The target is the lipoyl-binding domain of glycine cleavage system H protein from Porphyromonas gingivalis.

Target sequence: VVFIGITDYAQGELGEIVYVDVTTEGETLEADEVFGSIEAVKTVSDLMMPIAGEVLEVNPDLEEQPELVNSDPYGAGWIIKVK

Starting antibody Fv, numbered sequentially along each chain: VH: EVQLVESGGGLVQPGGSLRLSCAASGFTLSKYNMNWVRQAPGKGLEWVGEIRNLRQDGTTHYAESVKGRFTISRDDSKNSLYLQMNSLKTEDTAVYYCARLMLTIYSGGSFARYFDPWGQGTTVTVSS VL: DIVMTQTPLSLSVTPGQPASISCKSSQSLVSSNGFTFLNWVLQKPGQSPQRLIYEVSNRFSGVPDRFSGSGSGTDFTLKISRVEAEDVGVYYCMQALDLYTFGQGTKLEIK

In silico complex, binder last:
């Protein structure tokens, strides 16, 4: 089981995150397949699978606190859990 | 399907005006930075301008060659992008493409900033 | 304005032979967060431009592995290891660091 998020450098390029959209929970996806999107002040960005796997869970905290992706990208700002 | 379709091109005399449209489907246009890019006959691609997403207040930027003559706008209710071209010159003759700016975060930490999709283009001919 | 200069502007290549296209920017394309915003774009005859390579060297999905990009800072190269008939078109480098600028384009033809 692996937790997937974005790097501190990537969140810096996007700016303030206002919405995280993942509708692929429960799906099995290939590497480099889109699993969701991030809506930021600067633009909307696609999120790509780093490895093939099943999307087990979407971080429930991001619905009300999407800024966790900015403030804690390697911790509480995780986006999906994959096996 | 994510798609952009341009329309409104045609023949116009120097000094005239023309408005191009770009209809978006498969995504909410106002959430993205949208661009116009043109290509004169036998020439390369030239960026014309952008309109930024609503969170950035729809701010526009233009290439120096068109600044003051061209205006980019959008109509969110129609999910459409527009290019108003005034004071047209013969050097404005080109195929005009609309294009969506994408940011994509890839595995391994790479980060793409690119145009996708592009529309099919609409031809503007400025001649007397 | 960031100026992008491509060489050569035209290539005529025998099928199966390699091709190499150079692109030079007037200033570094590296962002403050360490990303290099240099793309390659292909326009096949009669078609709209299409994405090819992002961040210097990364192929978009569906792009054959005979395409490779390299370079850093201000000097970039696109290589095709074995040119095929379907590779005919105009190749542009594009910077996306400060607004957007295309190189002049390199027309690839088969002889």
């Amino acid at each position: 089981v692996v937790f997937i998020g974005i790097t501190d450098y990537a969140q810096g390029e996007l700016g303030e995150i206002v919405y995280v959209d993942v509708t692929t929970e429960g799906e099995t996806l290939e590497a480099d397949e889109v699993f969701g999107s991030i809506e930021a002040v600067k633009t909307v960005s696609d999120l790509m699978m780093p490895i093939a796997g099943e999307v087990l869970e979407v971080n429930p905290d991001l619905e009300e606190q999407p800024e966790l992706v900015n403030s804690d990208p390697y911790g509480a700002g995780w986006i999906i859990k994959v096996k | 399907e994510v798609q952009l379709v341009e329309s409104g091109g045609g023949l116009v005399q120097p000094g005239g005006s023309l408005r191009l449209s770009c209809a978006a489907s498969g995504f909410t246009l106002s959430k993205y930075n949208m661009n116009w890019v043109r290509q004169a006959p036998g020439k390369g691609l030239e960026w014309v301008g952008e309109i930024r997403n609503l969170r950035q207040d729809g701010t526009t930027h233009y290439a120096e060659s068109v600044k003051g003559r061209f205006t980019i706008s959008r109509d969110d209710s129609k999910n459409s992008l527009y290019l108003q071209m005034n004071s047209l010159k013969t050097e404005d003759t080109a195929v005009y493409y609309c294009a969506r700016l994408m940011l994509t975060i890839y595995s391994g930490g790479s980060f793409a900033r690119y145009f996708d999709p592009w529309g099919q283009g609409t031809t503007v001919t400025v001649s007397s | 304005d960031i100026v992008m200069t491509q060489t050569p502007l035209s290539l005529s290549v025998t099928p199966g032979q390699p091709a190499s296209i150079s692109c030079k920017s007037s200033q570094s394309l590296v962002s403050s967060n360490g990303f290099t915003f240099l793309n390659w774009v292909l326009q096949k005859p009669g078609q709209s431009p299409q994405r090819l390579i992002y961040e210097v060297s990364n192929r978009f999905s569906g792009v054959p592995d005979r395409f490779s990009g390299s370079g850093s800072g201000t000097d970039f190269t696109l290589k095709i290891s074995r040119v095929e008939a379907e590779d005919v078109g105009v190749y542009y480098c594009m910077q996306a660091l400060d607004l957007y600028t295309f190189g002049q384009g390199t027309k690839l033809e088969i002889k």

Every structure and effect described here comes from a computed prediction of the interface, and none has been measured.

## Variant 1

What does heavy-chain L103V+T104L, in CDR-H3, do to the starting design?

Prediction: The modelled interface deteriorates. Neither design settles into a reliable position on the target, so contacts cannot explain why. The start remains the parent, the design on which the next change is made.

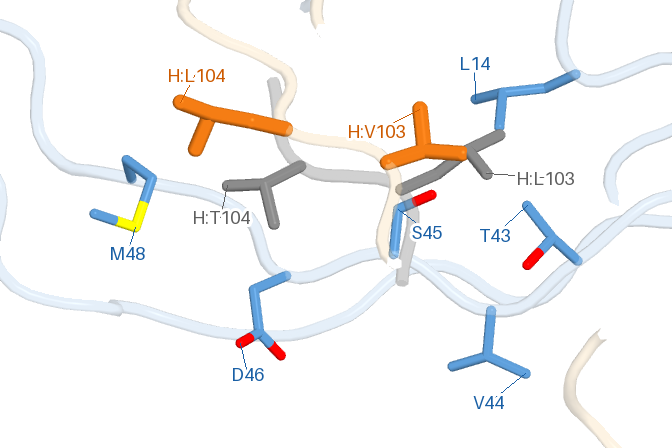
Heavy-chain L103V+T104L with target Leu14, Thr43 to Asp46 and Met48, showing old side chains in gray, new ones in orange and target residues in blue. These views use one predicted model apiece and draw its polar contacts as dashes; the text counts only contacts that most of the models share.

## Variant 2

How does heavy-chain Q56F+T104K, spanning CDR-H2 and CDR-H3, fare?

Prediction: The pair is predicted to be deleterious. With an added aromatic ring and positive charge, the antibody's placement is still uncertain, and neither change can be blamed alone.

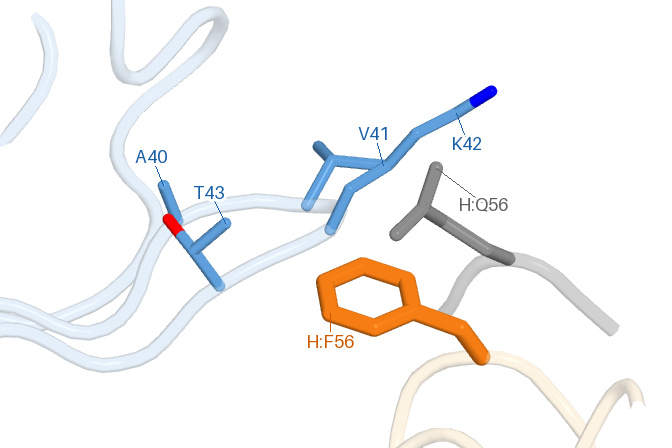
Heavy-chain Q56F with target Ala40 to Thr43.

## Variant 3

What follows from heavy-chain K31I+F111Y?

Prediction: The modelled interface deteriorates. CDR-H1 loses a charge and CDR-H3 gains a hydroxyl, but there is no dependable complex in which to interpret either change.

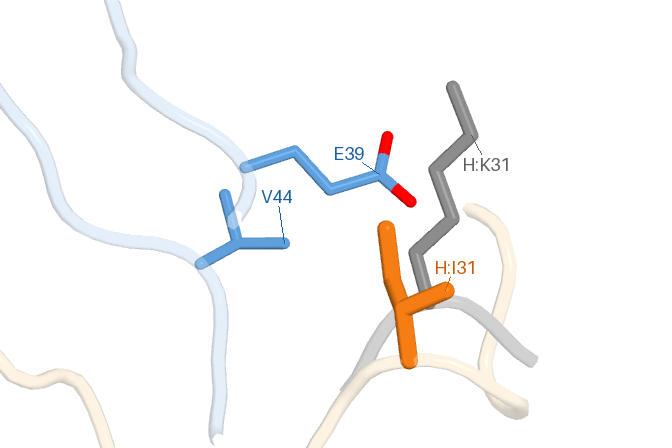
Heavy-chain K31I with target Glu39 and Val44.

## Variant 4

What happens with heavy-chain S107I in CDR-H3?

Prediction: This change is predicted to be deleterious. A small polar side chain becomes larger and hydrophobic, but its contacts are uncertain both before and after.

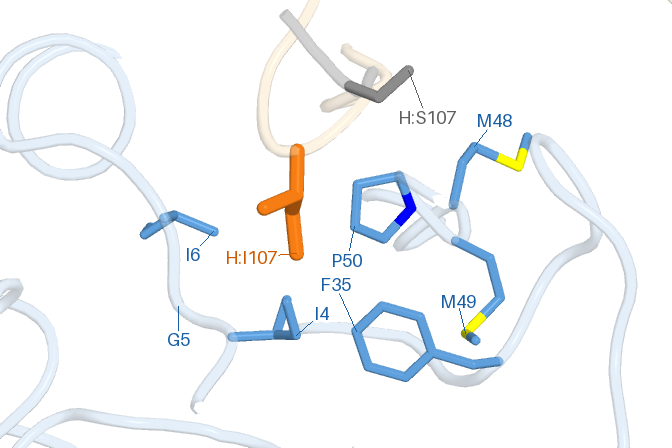
Heavy-chain S107I with target Ile4 to Ile6, Phe35 and Met48 to Pro50.

## Variant 5

How does heavy-chain R55L, in CDR-H2, compare with the parent?

Prediction: It is predicted to be neutral. Removing the positive charge leaves the docking unresolved, and the starting design stays the parent.

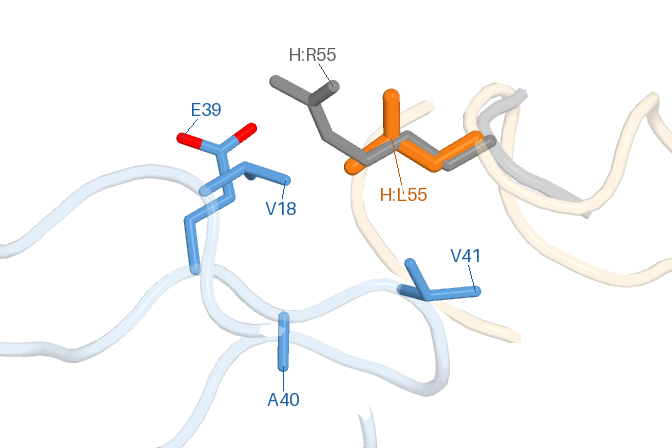
Heavy-chain R55L with target Val18 and Glu39 to Val41.

## Variant 6

What does heavy-chain L103V do on its own?

Prediction: The modelled interface improves greatly, and this variant becomes the parent. The antibody now has a well-defined position, with heavy-chain Val103 resting against target Thr43 and Ser45. Its backbone hydrogen-bonds to target Ser45 and to the backbone of target Asp46.

Valine favors an extended backbone, which may help CDR-H3 pair with this target strand. Variant 1 also carried this change, so T104L appears to have overridden its benefit there.

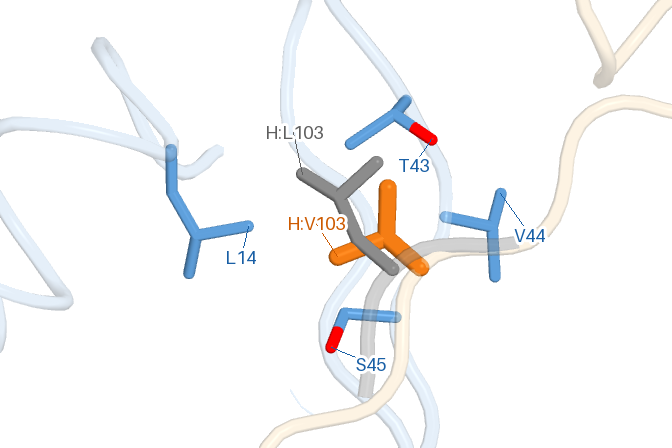
Heavy-chain L103V with target Leu14 and Thr43 to Ser45.

## Variant 7

What is the effect of heavy-chain Y32I+F111L, in CDR-H1 and CDR-H3?

Prediction: The pair is predicted to be deleterious and is dropped. Heavy-chain Ile32 touches target Val44 as the tyrosine did. Heavy-chain Leu111 keeps target Ala10 and Glu13 but loses Leu14, and the hydrogen bond from heavy-chain Ser107 to target Asp32 disappears. A ring may span this helical surface better, although neither change is isolated.

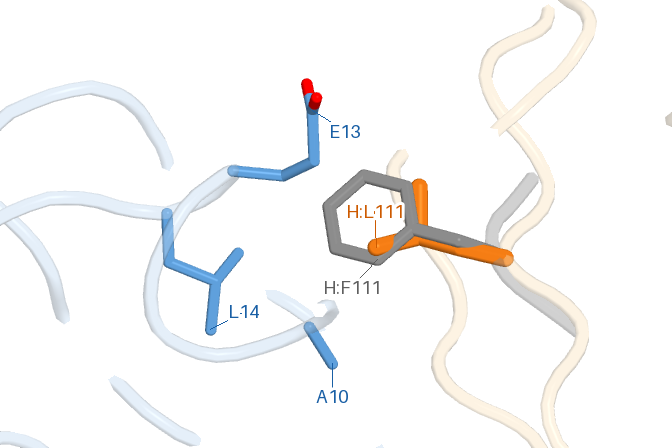
Heavy-chain F111L with target Ala10, Glu13 and Leu14.

## Variant 8

What comes of introducing arginines with heavy-chain N53R+T104R?

Prediction: The modelled interface deteriorates, so the parent stays. Heavy-chain Asn53 hydrogen-bonds to the backbone of target Val41 and Lys42, whereas Arg53 bonds to that of Ala40 and Val41 and forms a salt bridge with target Glu39. Heavy-chain Arg104 keeps threonine's contact with target Met48 and adds a salt bridge to Asp46.

However, heavy-chain Lys31 loses its own bridge to target Glu39, while heavy-chain Tyr32 and Arg55 lose target Val44 and Val18, respectively. The new interactions may be worth less than those they displace.

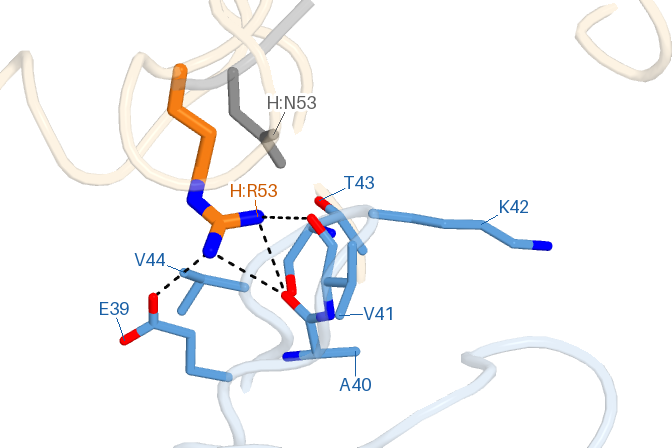
Heavy-chain N53R with target Glu39 to Val44.

## Variant 9

What does reversing a charge with heavy-chain R55D do?

Prediction: It is predicted to be strongly deleterious and is not kept. In the parent, heavy-chain Arg55 lies against target Val18 and Val41 and forms a salt bridge with Glu39. With aspartate, the complex is no longer reliably defined. Repulsion from target Glu39 is a plausible cause. Uncharged leucine was neutral here, though in a parent with no settled interface to lose.

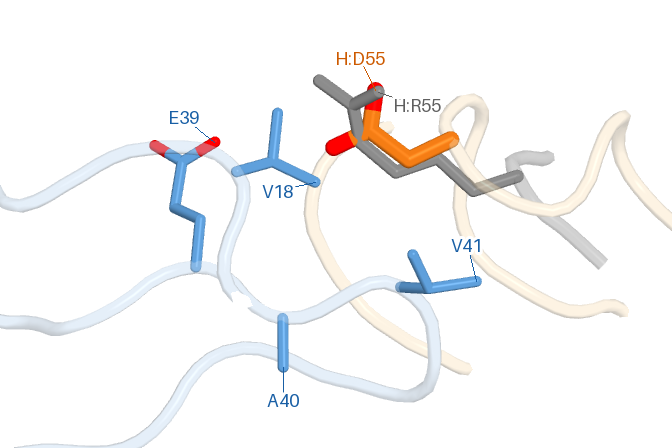
Heavy-chain R55D with target Val18 and Glu39 to Val41.

## Variant 10

How does the design respond to heavy-chain V103I+T104A?

Prediction: The modelled interface deteriorates sharply, and the parent stands. Heavy-chain Val103 pairs with the target strand and Thr104 touches target Met48, but after their replacement the antibody's position is uncertain. Isoleucine also favors strands, so that preference alone seems insufficient. Its different shape, the trimming of threonine, or both could be responsible.

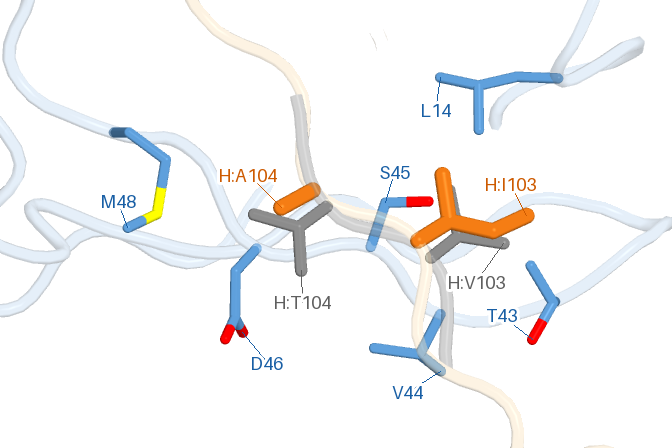
Heavy-chain V103I+T104A with target Leu14, Thr43 to Asp46 and Met48.

## Variant 11

What happens with light-chain F35M in CDR-L1?

Prediction: The change is predicted to be strongly deleterious and is discarded. Light-chain Phe35 covers target Tyr9, Ala10 and Glu13, while methionine reaches only Tyr9. Light-chain Ser31 also loses its hydrogen bond to target Glu13, and light-chain Asn33 its contact with target Gly12. The flat, rigid ring probably seats this loop on the helix better than a flexible chain can.

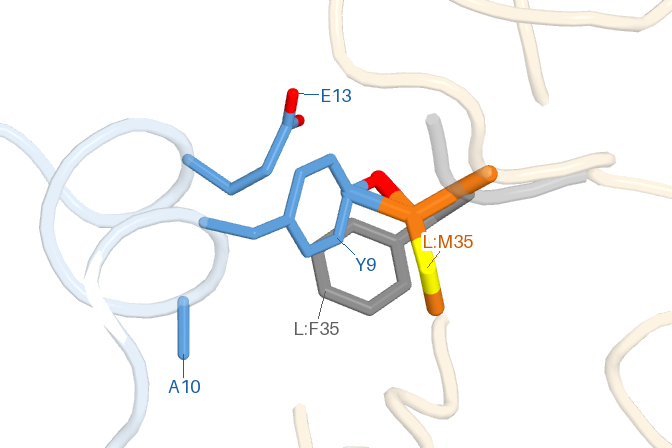
Light-chain F35M with target Tyr9, Ala10 and Glu13.

## Variant 12

What results from heavy-chain L54Y+S107I?

Prediction: The modelled interface improves, and both changes are carried forward. Heavy-chain position 54 makes no consistent target contact with either residue. Heavy-chain Ser107 hydrogen-bonds to target Asp32 and touches Pro50. Isoleucine gives up that bond, nestles among target Ile4, Gly5, Ile6, Phe35 and Pro50, and pairs its backbone with that of target Met48.

Covering this hydrophobic patch is a plausible source of the gain. Yet S107I alone was deleterious in the starting design, so it may need Val103 to place the loop, or help from L54Y.

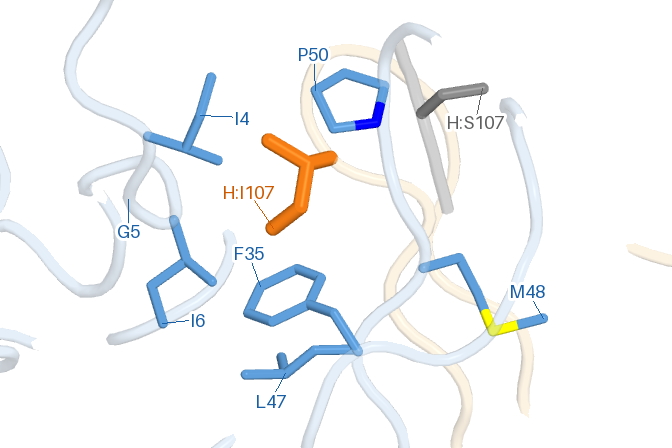
Heavy-chain S107I with target Ile4 to Ile6, Phe35, Leu47, Met48 and Pro50.

## Variant 13

What do the charges added by heavy-chain Q56E+M102K do?

Prediction: Together they are predicted to be beneficial, giving a new parent. Heavy-chain Glu56 lies against target Val41 and Lys42 as glutamine did. Heavy-chain Lys102 forms a salt bridge with target Asp46, which methionine only touched, and the backbone of heavy-chain Ile105 gains a hydrogen bond to target Ser45. The charge pairing may explain the gain, but the changes are not tested separately.

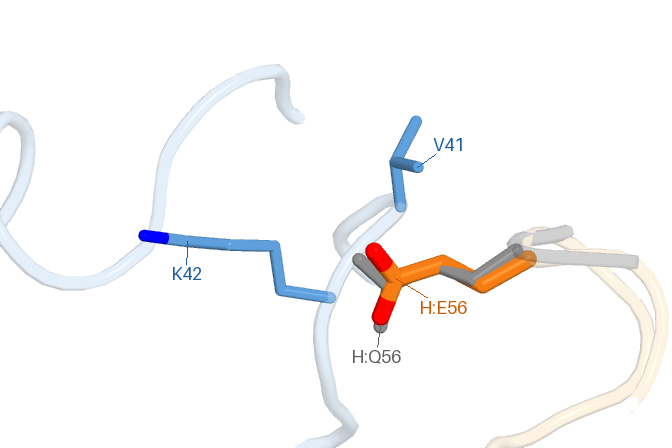
Heavy-chain Q56E with target Val41 and Lys42.

## Variant 14

How does heavy-chain F111L + light-chain F37V fare?

Prediction: The modelled interface deteriorates greatly, leaving the parent in place. Heavy-chain Leu111 keeps target Glu13 but loses Ala10 and Leu14. Light-chain Val37 lacks phenylalanine's contact with target Glu13. Backbone hydrogen bonds from heavy-chain Ile105 to target Ser45 and from heavy-chain Ile107 to target Met48 also vanish, suggesting that packing at the helix supports pairing at the strand.

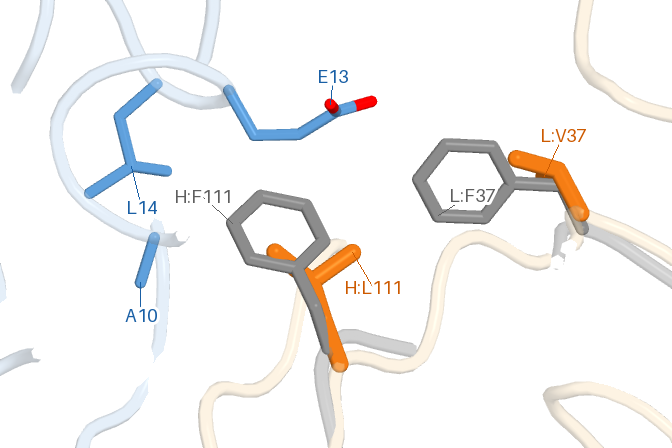
Heavy-chain F111L + light-chain F37V with target Ala10, Glu13 and Leu14.

## Variant 15

What follows from heavy-chain E56Q+I107V?

Prediction: The modelled interface is about as good as before, and the parent is retained. Heavy-chain Gln56 gains a hydrogen bond to the backbone of target Lys42 as heavy-chain Asn33 loses one. Heavy-chain Val107 no longer reaches target Ile4 to Ile6, but keeps Phe35, Pro50 and the backbone bond to Met48. Those retained contacts may be the important ones, unless the two changes offset each other.

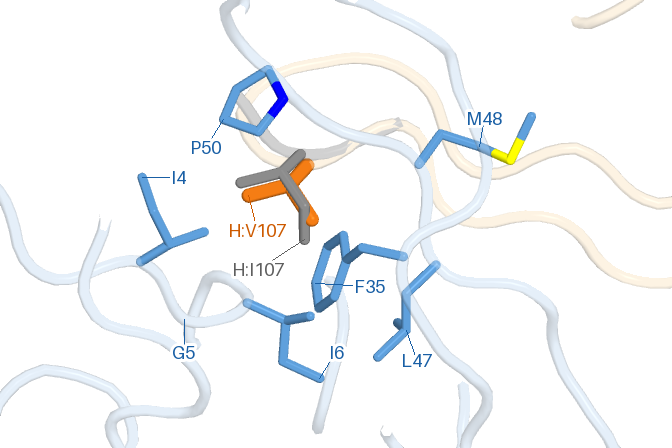
Heavy-chain I107V with target Ile4 to Ile6, Phe35, Leu47, Met48 and Pro50.

## Variant 16

What is the effect of heavy-chain N53M in CDR-H2?

Prediction: It is predicted to be neutral and is not adopted. Asparagine's hydrogen bonds to the backbone of target Val41 and Lys42 give way to packing against Lys42 and Thr43. Heavy-chain Asn33 also loses its bond to target Lys42. The new packing may compensate for the lost polar contacts.

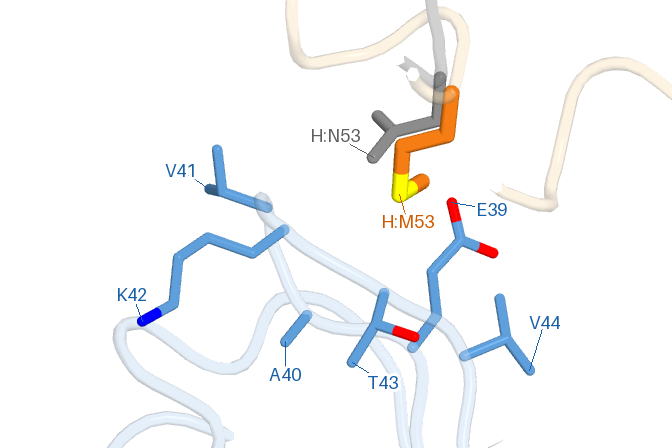
Heavy-chain N53M with target Glu39 to Val44.

## Variant 17

How does heavy-chain V103W compare with the parent?

Prediction: The modelled interface deteriorates, so valine stays. Tryptophan preserves valine's contacts and also reaches target Leu14 and Lys42, while heavy-chain Arg113 gains a salt bridge to target Glu13. However, heavy-chain Ile105 loses its packing and hydrogen bond with target Ser45, and heavy-chain Glu56 loses target Lys42. The bulky ring seems to gain reach at its neighbors' expense.

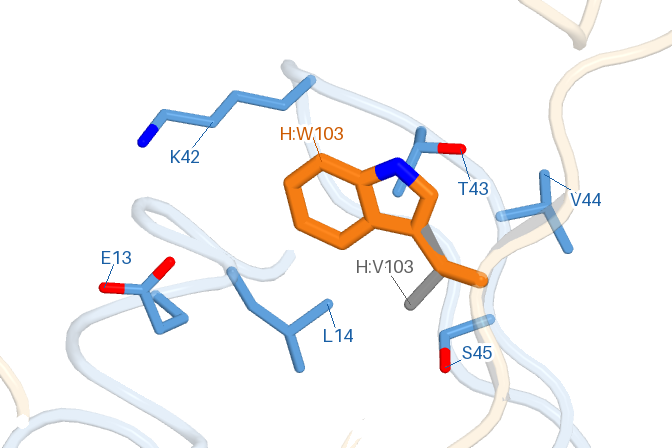
Heavy-chain V103W with target Glu13, Leu14 and Lys42 to Ser45.

## Variant 18

What does light-chain N33R+F35K do near target Glu13?

Prediction: The pair is predicted to be strongly deleterious and is dropped. Neither new charge forms a salt bridge. Light-chain Arg33 still touches target Tyr9, Gly12 and Glu13 but lacks asparagine's hydrogen bond to Glu13. Light-chain Lys35 keeps only target Tyr9, as methionine did, again pointing to the missing ring as one possible cause. Heavy-chain Asn33 and Glu56 also lose their contacts with the target loop.

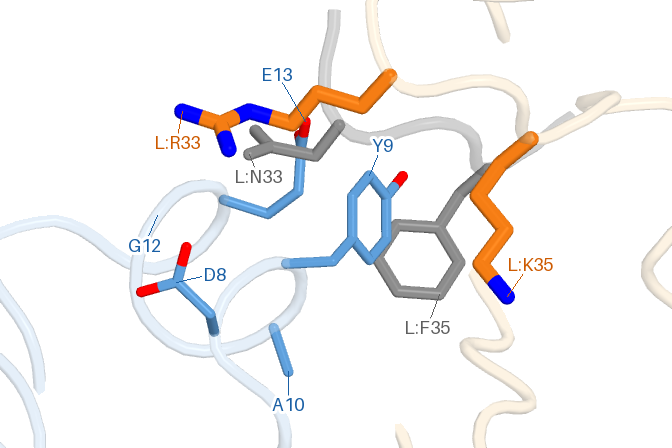
Light-chain N33R+F35K with target Asp8 to Ala10, Gly12 and Glu13.

## The resulting design

Variant 13 is the best overall, carrying heavy-chain L54Y+Q56E+M102K+L103V+S107I. Its interface is confidently modelled and is predicted to be far better than that of the start.

Final sequence: VH: EVQLVESGGGLVQPGGSLRLSCAASGFTLSKYNMNWVRQAPGKGLEWVGEIRNYREDGTTHYAESVKGRFTISRDDSKNSLYLQMNSLKTEDTAVYYCARLKVTIYIGGSFARYFDPWGQGTTVTVSS VL: DIVMTQTPLSLSVTPGQPASISCKSSQSLVSSNGFTFLNWVLQKPGQSPQRLIYEVSNRFSGVPDRFSGSGSGTDFTLKISRVEAEDVGVYYCMQALDLYTFGQGTKLEIK

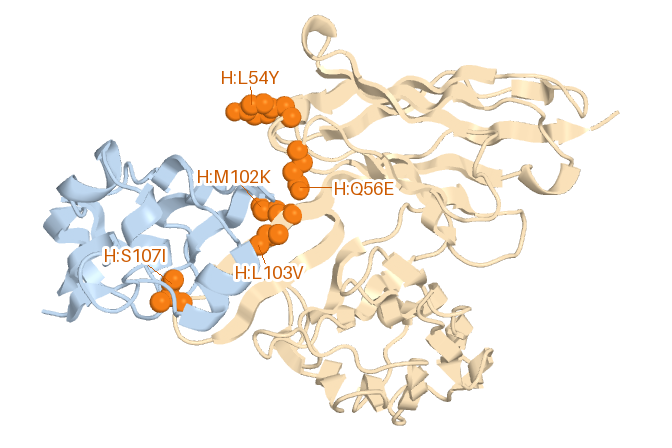
The whole final complex, with the target pale blue, the antibody pale orange and side chains that differ from the start as orange spheres.

## What this target wants

The predictions favor a CDR-H3 whose backbone pairs with the target strand from Ser45 to Met48. Valine at heavy-chain 103 is the clearest single gain, outperforming leucine and tryptophan. A branched hydrophobic residue at heavy-chain 107, facing target Phe35 and Pro50, and lysine at heavy-chain 102, opposite target Asp46, also appear favorable, though each gain came with a second change.

At the target helix from Tyr9 to Leu14, the predictions favor phenylalanine at light-chain 35, and probably at light-chain 37 and heavy-chain 111, with light-chain Ser31 and Asn33 hydrogen-bonding to target Glu13. Target Glu39 is met by positive charges at heavy-chain 31 and 55, while heavy-chain 53 accepts asparagine or methionine.

They disfavor aspartate at heavy-chain 55, removing the rings that face the helix, and bulky or charged additions that win contacts by displacing existing ones.